# Fitting a minibinder to a flavodoxin-like fold

A lone tryptophan marked the binding site, on a helix beside an exposed strand edge. It belonged to the target, a flavodoxin-like fold domain-containing protein from Gammaproteobacteria. Every structure and binding effect described here was computed, not measured.

Target sequence: MTKNILIINANPKRSSFCQHLADTYEREAREQNNTQRVNLSALQFNPSLDCGYDDEQPLEPDLQVFQQQIAWADHVVIVSPIWWGSLPAKFKGLFDRSFLPGFAFKYQGYTPVPLLTDKTSRIILTMDAPPQSLQDQAASVIAQLDVFTLQFSGFQPSAVSLFGSVVAASESEKSAWVNEIKQLGRAAK

Starting binder: EDLLDFFDEPFLEWAERFAKRLKAFSNRKFKVRAPGGTVTVPVGRKFSEKFLRRFLIFFFFFFFRQ

The predicted pose of the binder on its target:
Amino acid sequence: MTKNILIINANPKRSSFCQHLADTYEREAREQNNTQRVNLSALQFNPSLDCGYDDEQPLEPDLQVFQQQIAWADHVVIVSPIWWGSLPAKFKGLFDRSFLPGFAFKYQGYTPVPLLTDKTSRIILTMDAPPQSLQDQAASVIAQLDVFTLQFSGFQPSAVSLFGSVVAASESEKSAWVNEIKQLGRAAK
Amino acid sequence: EDLLDFFDEPFLEWAERFAKRLKAFSNRKFKVRAPGGTVTVPVGRKFSEKFLRRFLIFFFFFFFRQ
Repeated sequence: MTKNILIINANPKRSSFCQHLADTYEREAREQNNTQRVNLSALQFNPSLDCGYDDEQPLEPDLQVFQQQIAWADHVVIVSPIWWGSLPAKFKGLFDRSFLPGFAFKYQGYTPVPLLTDKTSRIILTMDAPPQSLQDQAASVIAQLDVFTLQFSGFQPSAVSLFGSVVAASESEKSAWVNEIKQLGRAAK
Repeated sequence: EDLLDFFDEPFLEWAERFAKRLKAFSNRKFKVRAPGGTVTVPVGRKFSEKFLRRFLIFFFFFFFRQ
């Protein structure tokens, strides 16, 4: 069955291994599916939720489009580095500014009600440090993004791909990782 | 105990279900692709569903009192 797939390169740098993985997934996925692409480096928005929910902060055009892309998607693929045991600041800000009450969730009395239901995701993370020394950092990032952001908003539990020590990897090792992403893209997973 | 009386049934049911999602996450293991091969790493700290439910209720109690 054809899926609507949003691929997000969450690395704020213009050129990166994250971009290469996003390109690879997108190229394979669009053969059998509808794809849209977000490159965080090209988005123009204030990443600070300056008033919290106290006052309405105008939604910049790139954020309006991003909300439309999220609503359109059946499957969301996020490709991000881990910086300081966390998401890049601009990427965290993208969620702070776009996953607002009335779009991503609402309250019915005290009960949170998700609004982005029937969606799946894959979180692809790259990190420079060895995986054994960063266990808690990767787990913390995934909990924040998968459980407390995506699942809270109605997504199914995320599929996860983790690539550690990227700087130290040989070209043959990187090619094997790229081939894995090709297979995932072809399968829309 | 008094926090349980503050919230209605639909919220308490949500907190129970979301605590199960947190517990399921805590039981996951992740495969990391790295030079030299693949390493499986578990999520770190383990908490019971009962603890996680109380944790959620506690934080939302203070949220709604703010």

The binder had 66 residues, so every residue here numbered above 100 was the target's. At the start, the binder's Phe6, Phe7, Phe11 and Phe64 gathered around the target's Tyr110. Its second helix laid Trp14, Phe18, Leu22 and Phe25 along a largely hydrophobic surface. Its first strand paired with the target's edge through Arg33, and the following turn set Pro35 against that tryptophan, Trp177.

## The second helix and the hairpin

The first mutant changed phenylalanine 11 to tyrosine, phenylalanine 18 to isoleucine and valine 39 to alanine. The modelled interaction got much weaker, and the binder could not be placed reliably. Phe11 had rested on Tyr110 and Pro112, Phe18 on Val147, Phe148 and Phe152, and Val39 on Pro131 and Gln132. Shrinking two side chains and adding a hydroxyl to another may have disturbed all three patches.

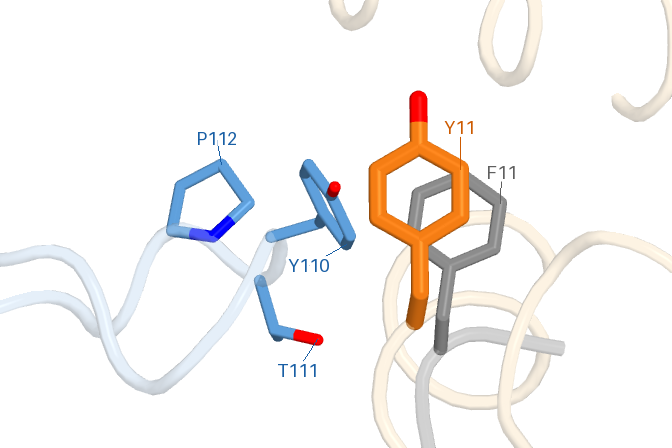
Phenylalanine 11 to tyrosine, with the old side chain gray, the new one orange, and target Tyr110, Thr111 and Pro112 blue. Dashes in these pictures mark polar contacts in a single prediction; a bond that most other predictions lack is treated as absent in the text.

In the hairpin strands came lysine 31 to glutamate, valine 39 to arginine and valine 41 to isoleucine. The set was predicted to be neutral, so the starting design remained the current lead. Arg39 kept Pro131 but lost Gln132, Ile41 still lay against Gln135, and position 31 only grazed Leu162 with either charge. Positions 31 and 39 seemed tolerant of charged side chains.

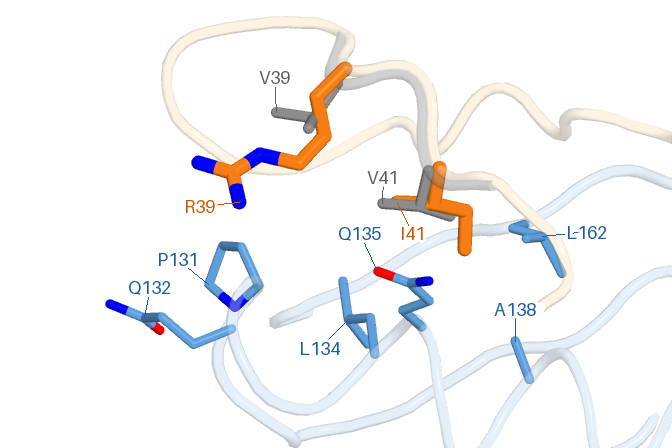
Valine 41 to isoleucine and valine 39 to arginine, near target Pro131, Gln132 and Gln135.

Arginine 21 to lysine, alanine 34 to arginine and phenylalanine 55 to tryptophan were together predicted to stabilize the complex, and this mutant became the current lead. The contacts did not explain why. Lys21 gave up a hydrogen bond to the Gln151 backbone, Arg34 exchanged packing on Pro131 for several glancing contacts, and Trp55, on the third helix, just reached Phe148.

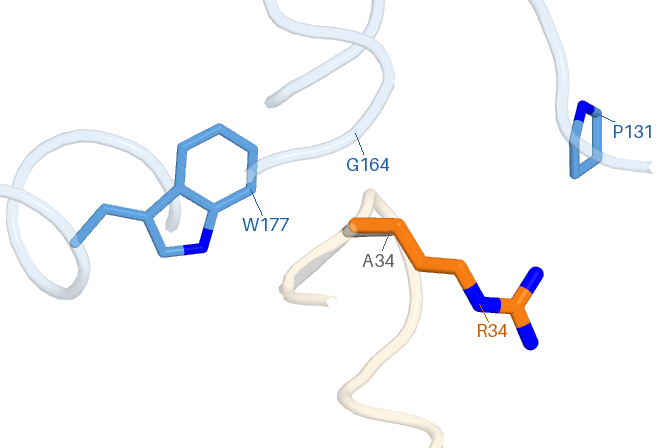
Alanine 34 to arginine, beside target Pro131, Gly164 and Trp177.

With phenylalanine 6 to glutamate, proline 35 to alanine and valine 43 to threonine, the modelled interface deteriorated. Glu6 lost hold of Tyr110, as did Phe64. Pro35 had nestled among Ser165, Ala168, Ala169 and Trp177, whereas alanine reached only Ala168. Position 43 stayed marginal, so the two missing rings were the likelier causes.

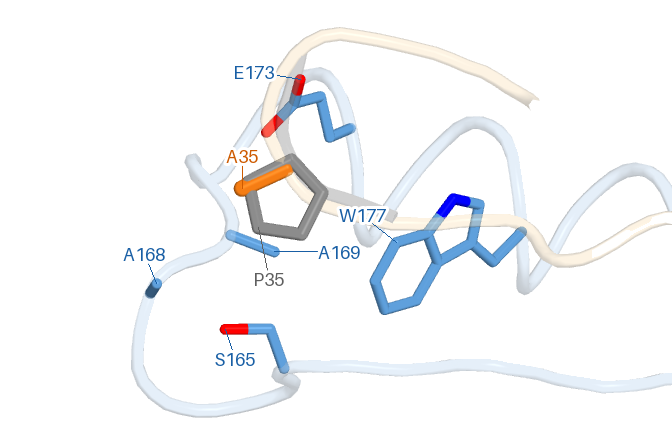
Proline 35 to alanine, among target Ser165, Ala168, Ala169 and Trp177.

The next mutant took phenylalanine 25 to asparagine, phenylalanine 30 to tryptophan and arginine 34 to glutamine. Its predicted effect was negative. Phe25 had covered Ile142, Ala143 and Val147, but Asn25 retained only Val147. Trp30 kept its predecessor's partners, and Gln34 settled against Pro131 and Gly164. Suspicion therefore fell on placing a small polar amide over a hydrophobic helix face.

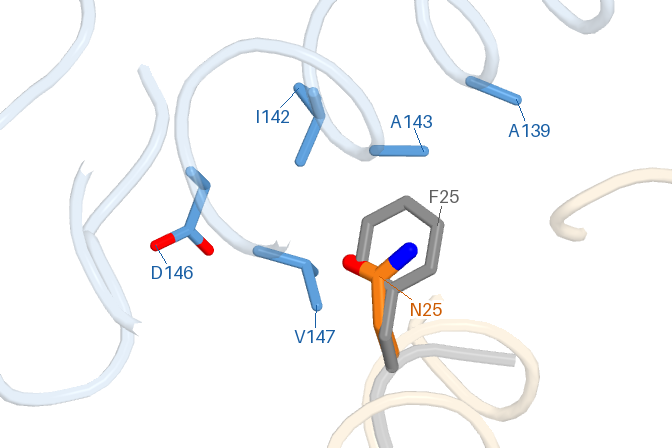
Phenylalanine 25 to asparagine, facing target Ile142, Ala143 and Val147.

## The connecting loops and their neighbours

Changing aspartate 8 to proline and phenylalanine 11 to arginine was predicted to be strongly deleterious, and no dependable binding arrangement emerged. Asp8 had only brushed Thr111, while Phe11 had leaned on Tyr110 and hydrogen-bonded to Thr111 through its backbone. A charge in this aromatic cluster, a stiffened loop, or both could have been responsible.

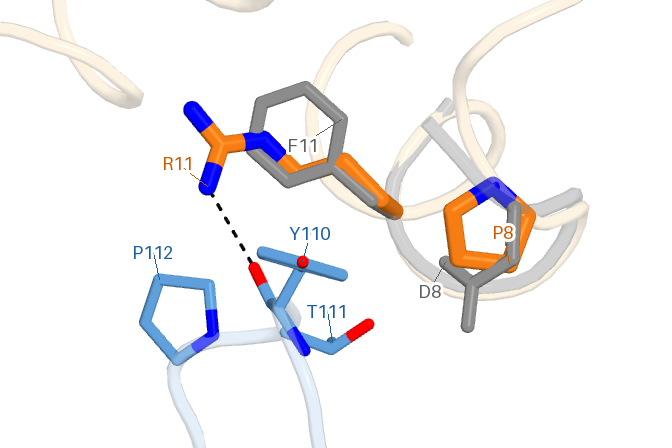
Phenylalanine 11 to arginine and aspartate 8 to proline, by target Tyr110, Thr111 and Pro112.

Next came valine 41 to isoleucine and proline 42 to glycine. The modelled interaction got stronger, and both substitutions were carried forward. Ile41 stayed against Gln135, and Gly42 made a backbone hydrogen bond to it where the current lead's proline had scarcely made contact, although Phe30 slipped off Leu162. Since Ile41 had already appeared in a neutral mutant, glycine's flexibility was a plausible but unproven explanation.

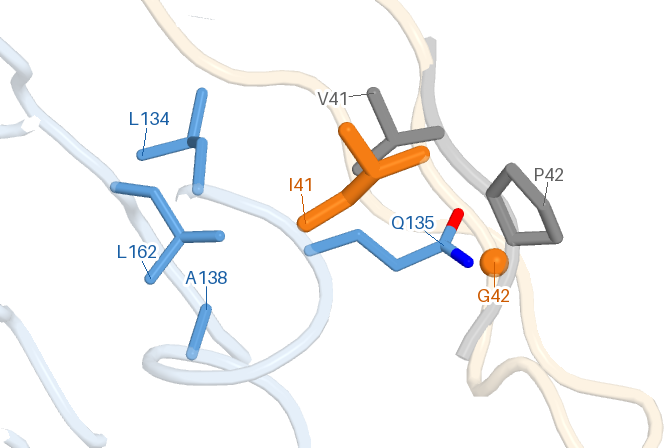
Valine 41 to isoleucine and proline 42 to glycine, near target Leu134, Gln135 and Ala138.

For valine 43 to threonine, glutamate 49 to leucine and phenylalanine 61 to tyrosine, the predicted effect was positive, and all three joined the current lead. Thr43 eased away from Ala139 while Phe25 picked up that contact. Positions 49 and 61, on the third helix, had no lasting target contact before or after. Any contribution from them was presumably indirect, perhaps through the binder's own fold.

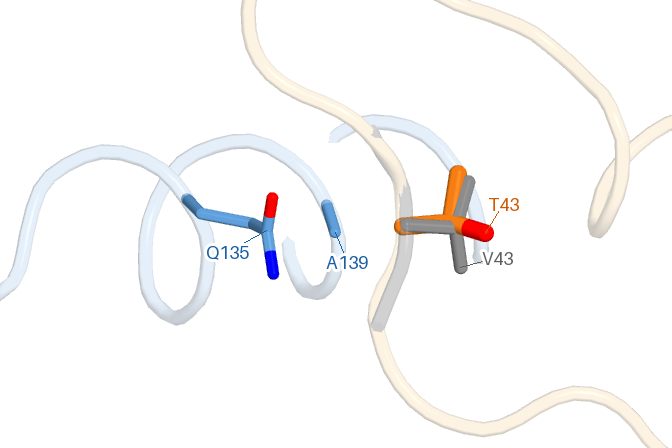
Valine 43 to threonine, beside target Gln135 and Ala139.

## The helical faces and the first strand

Leucine 22 to glutamine, arginine 34 to leucine and phenylalanine 60 to leucine were predicted to destabilize the complex. Each position surrendered something: Gln22 lost Val147, Leu34 lost Pro131, and Leu60 no longer reached Pro112. Thinner nonpolar packing was a reasonable interpretation, though no single substitution could be blamed.

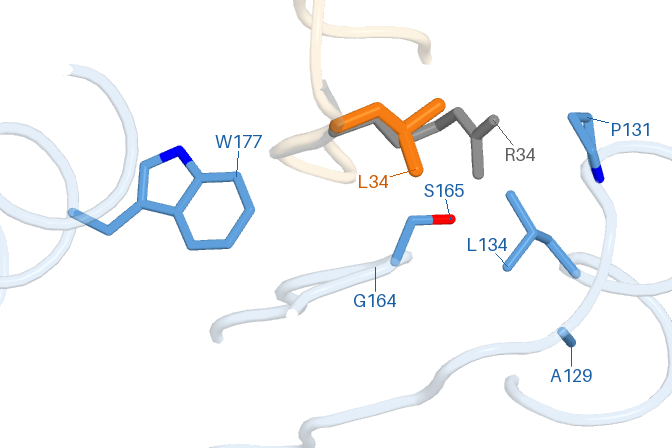
Arginine 34 to leucine, near target Pro131, Leu134 and Gly164.

Another mutant changed phenylalanines 6, 7 and 30 to leucine, and the modelled interface deteriorated sharply. Leu6 still met Tyr110, but Leu7 did not, and Leu30 kept Val160 and Leu162 while losing Ile142. A new contact between Asp5 and Tyr110 did not compensate. Hydrophobicity alone seemed insufficient without the reach and broad face of an aromatic ring.

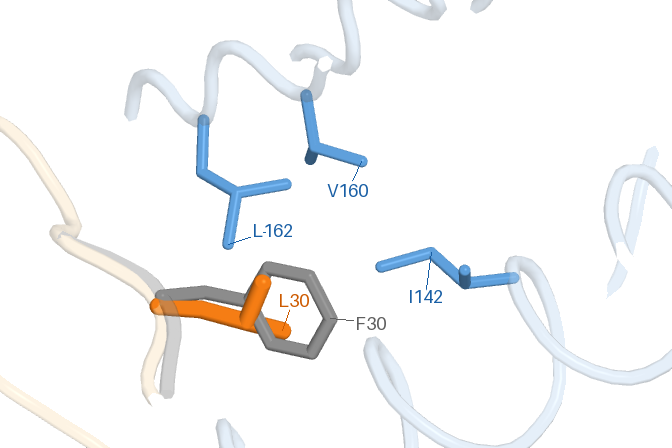
Phenylalanine 30 to leucine, with target Ile142, Val160 and Leu162.

Asparagine 27 to arginine with lysine 50 to glutamate left the modelled interaction essentially unchanged, and neither was kept. Both helical positions lacked stable target contacts before and after, which probably explained their tolerance of new charges. Elsewhere, Arg34 lost Gly164 at no evident cost.

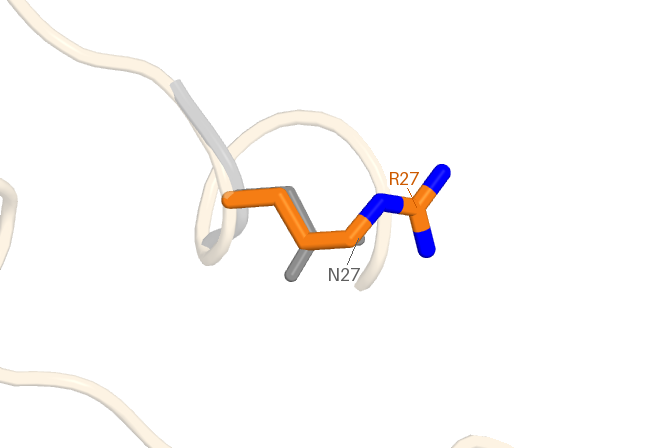
Asparagine 27 to arginine, with no target residue near enough to show.

The combination of arginine 34 to glutamate, leucine 52 to tyrosine and arginine 65 to phenylalanine was predicted to be neutral and was not adopted. Glu34 only skimmed the target, Tyr52 stayed clear of it, and Gly42 lost its hydrogen bond to Gln135. Meanwhile Phe65 gained Tyr110 and Val32 gained Leu134. Gains and losses may have cancelled, but arginine at 34 did not appear indispensable.

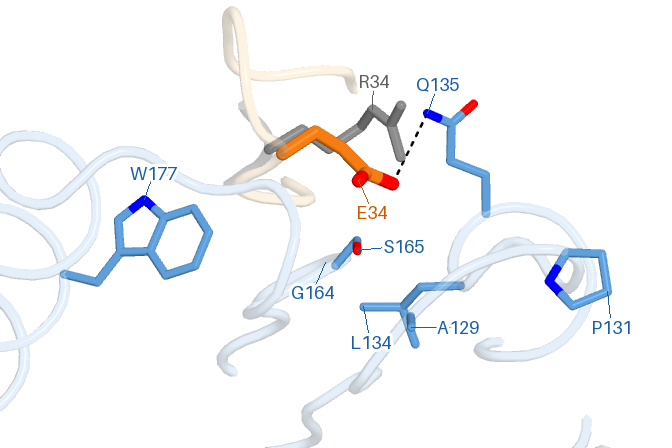
Arginine 34 to glutamate, near target Pro131, Leu134, Gly164 and Trp177.

## Around the target's Trp177 and Tyr110

Tryptophan 14 to tyrosine, arginine 34 to isoleucine and proline 35 to glutamine made the modelled interaction far weaker. The binder's position became uncertain, leaving only the old contacts to interpret. Trp14 had bridged Thr111, Pro112 and Phe152, Arg34 had lain along Pro131, Leu134 and Gly164, and Pro35 had sat against Trp177. Two separate anchoring regions may have been damaged at once.

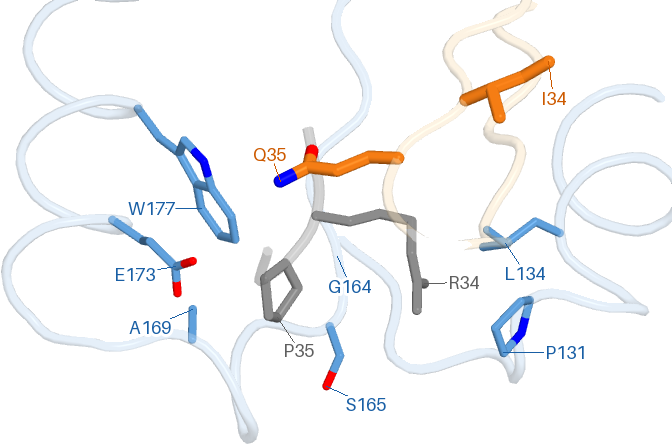
Proline 35 to glutamine and arginine 34 to isoleucine, overlaid on the earlier design's pose near target Pro131, Gly164 and Trp177.

Then came tryptophan 14 to methionine, arginine 33 to valine and isoleucine 41 to serine. The predicted effect was strongly negative, with no trustworthy placement of the binder. Arg33 had paired its backbone with Leu162 and Gly164, rested on Phe163 and Trp177, and formed a salt bridge with Glu180. Valine offered neither that length nor that charge, though losing Trp14's ring or Ile41's packing against Gln135 could also have mattered.

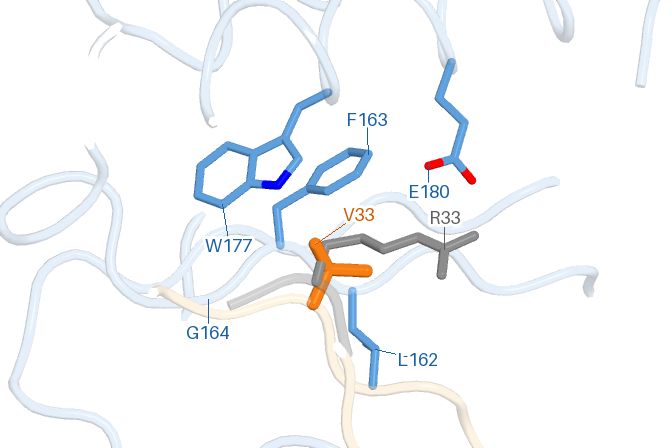
Arginine 33 to valine, with target Leu162, Phe163, Gly164, Trp177 and Glu180.

A mutant carrying lysine 21 to asparagine, lysine 31 to isoleucine and proline 35 to glutamate was predicted to destabilize the complex greatly. Positions 21 and 31 remained peripheral. Glu35 gained a hydrogen bond to the Ser165 backbone but lost Trp177, while Arg34 and Phe60 also shed packing. A carboxylate near the target's Glu173 was probably a poor replacement for a compact nonpolar ring.

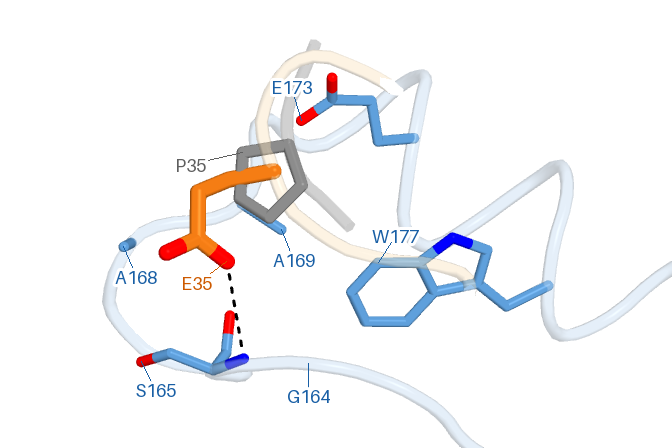
Proline 35 to glutamate, among target Ser165, Ala168, Ala169, Glu173 and Trp177.

Phenylalanine 6 to methionine and glycine 36 to isoleucine were predicted to be highly deleterious. Met6 maintained contact with Tyr110, but Ile36 lost glycine's backbone hydrogen bond to Glu173, and Phe25 left Ala139, although Phe60 gained Tyr107. A branched side chain may have strained the turn, and methionine may have been an imperfect substitute for the aromatic ring.

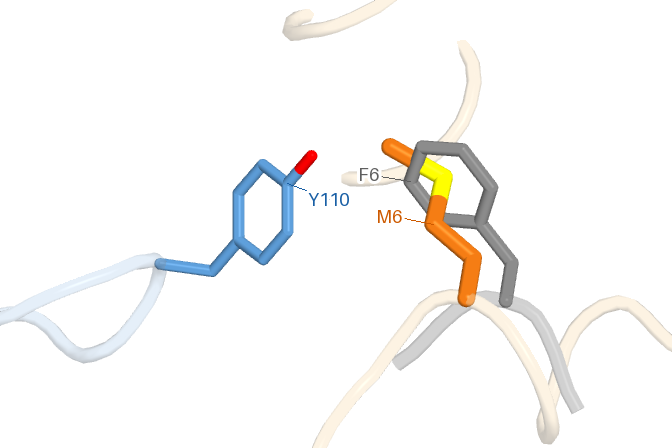
Phenylalanine 6 to methionine, beside target Tyr110.

With lysine 21 to proline, proline 35 to alanine and phenylalanine 63 to arginine, the modelled interface deteriorated severely. Ala35 touched Ala168 and Ala169 but lost Ser165 and Trp177, and a new hydrogen bond from Arg63 to Tyr107 did not rescue the design. Pro21 still grazed Gln151, but proline within the second helix probably disrupted its backbone hydrogen bonding.

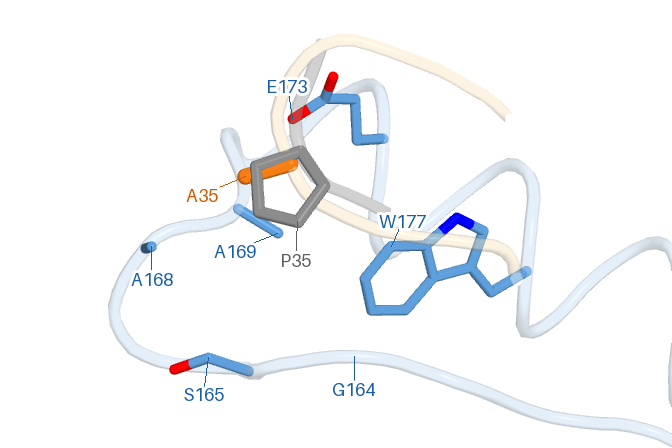
Proline 35 to alanine, near target Ser165, Ala168, Ala169 and Trp177.

## The whole interface

The best design overall carried Lys21, Arg34, Ile41, Gly42, Thr43, Leu49, Trp55 and Tyr61. Its interface was confidently modelled, and its predicted interaction was much stronger than the starting design's.

Final binder: EDLLDFFDEPFLEWAERFAKKLKAFSNRKFKVRRPGGTVTIGTGRKFSLKFLRRWLIFFFYFFFRQ

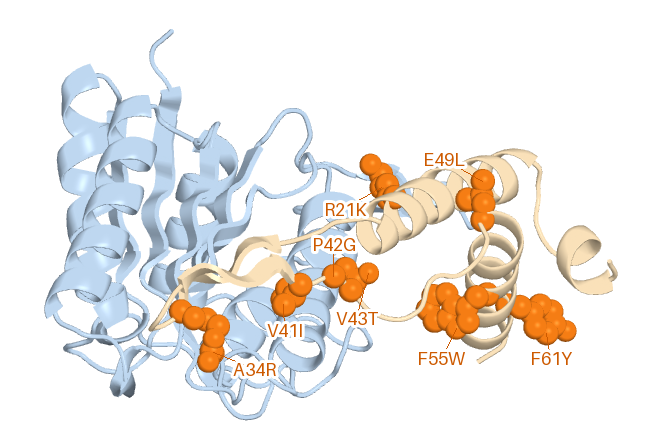
The final complex, with the target pale blue, the binder pale orange, and side chains that differ from the start as orange spheres.

The predictions favored preserving the central contacts while adjusting their surroundings, although substitutions always came in groups, so individual roles remained inferences. On the binder, that meant aromatic rings at 6, 7, 11 and 64 around the target's Tyr110, tryptophan at 14, and large hydrophobic side chains at 18, 22, 25 and 30 along the target's helix and neighbouring strand. Arg28, never varied, supplied a salt bridge to Asp146.

At the strand edge, the predictions favored Arg33 for its reach to Trp177 and Glu180, a Pro35–Gly36 turn, and a branched hydrophobic residue at 41 followed by glycine beside Gln135. Positions 27, 31, 34, 39 and 50 appeared more forgiving. The models argued against shrinking the aromatic anchors, putting polar groups on the hydrophobic face, placing proline within the second helix, and replacing either residue of the turn beside Trp177.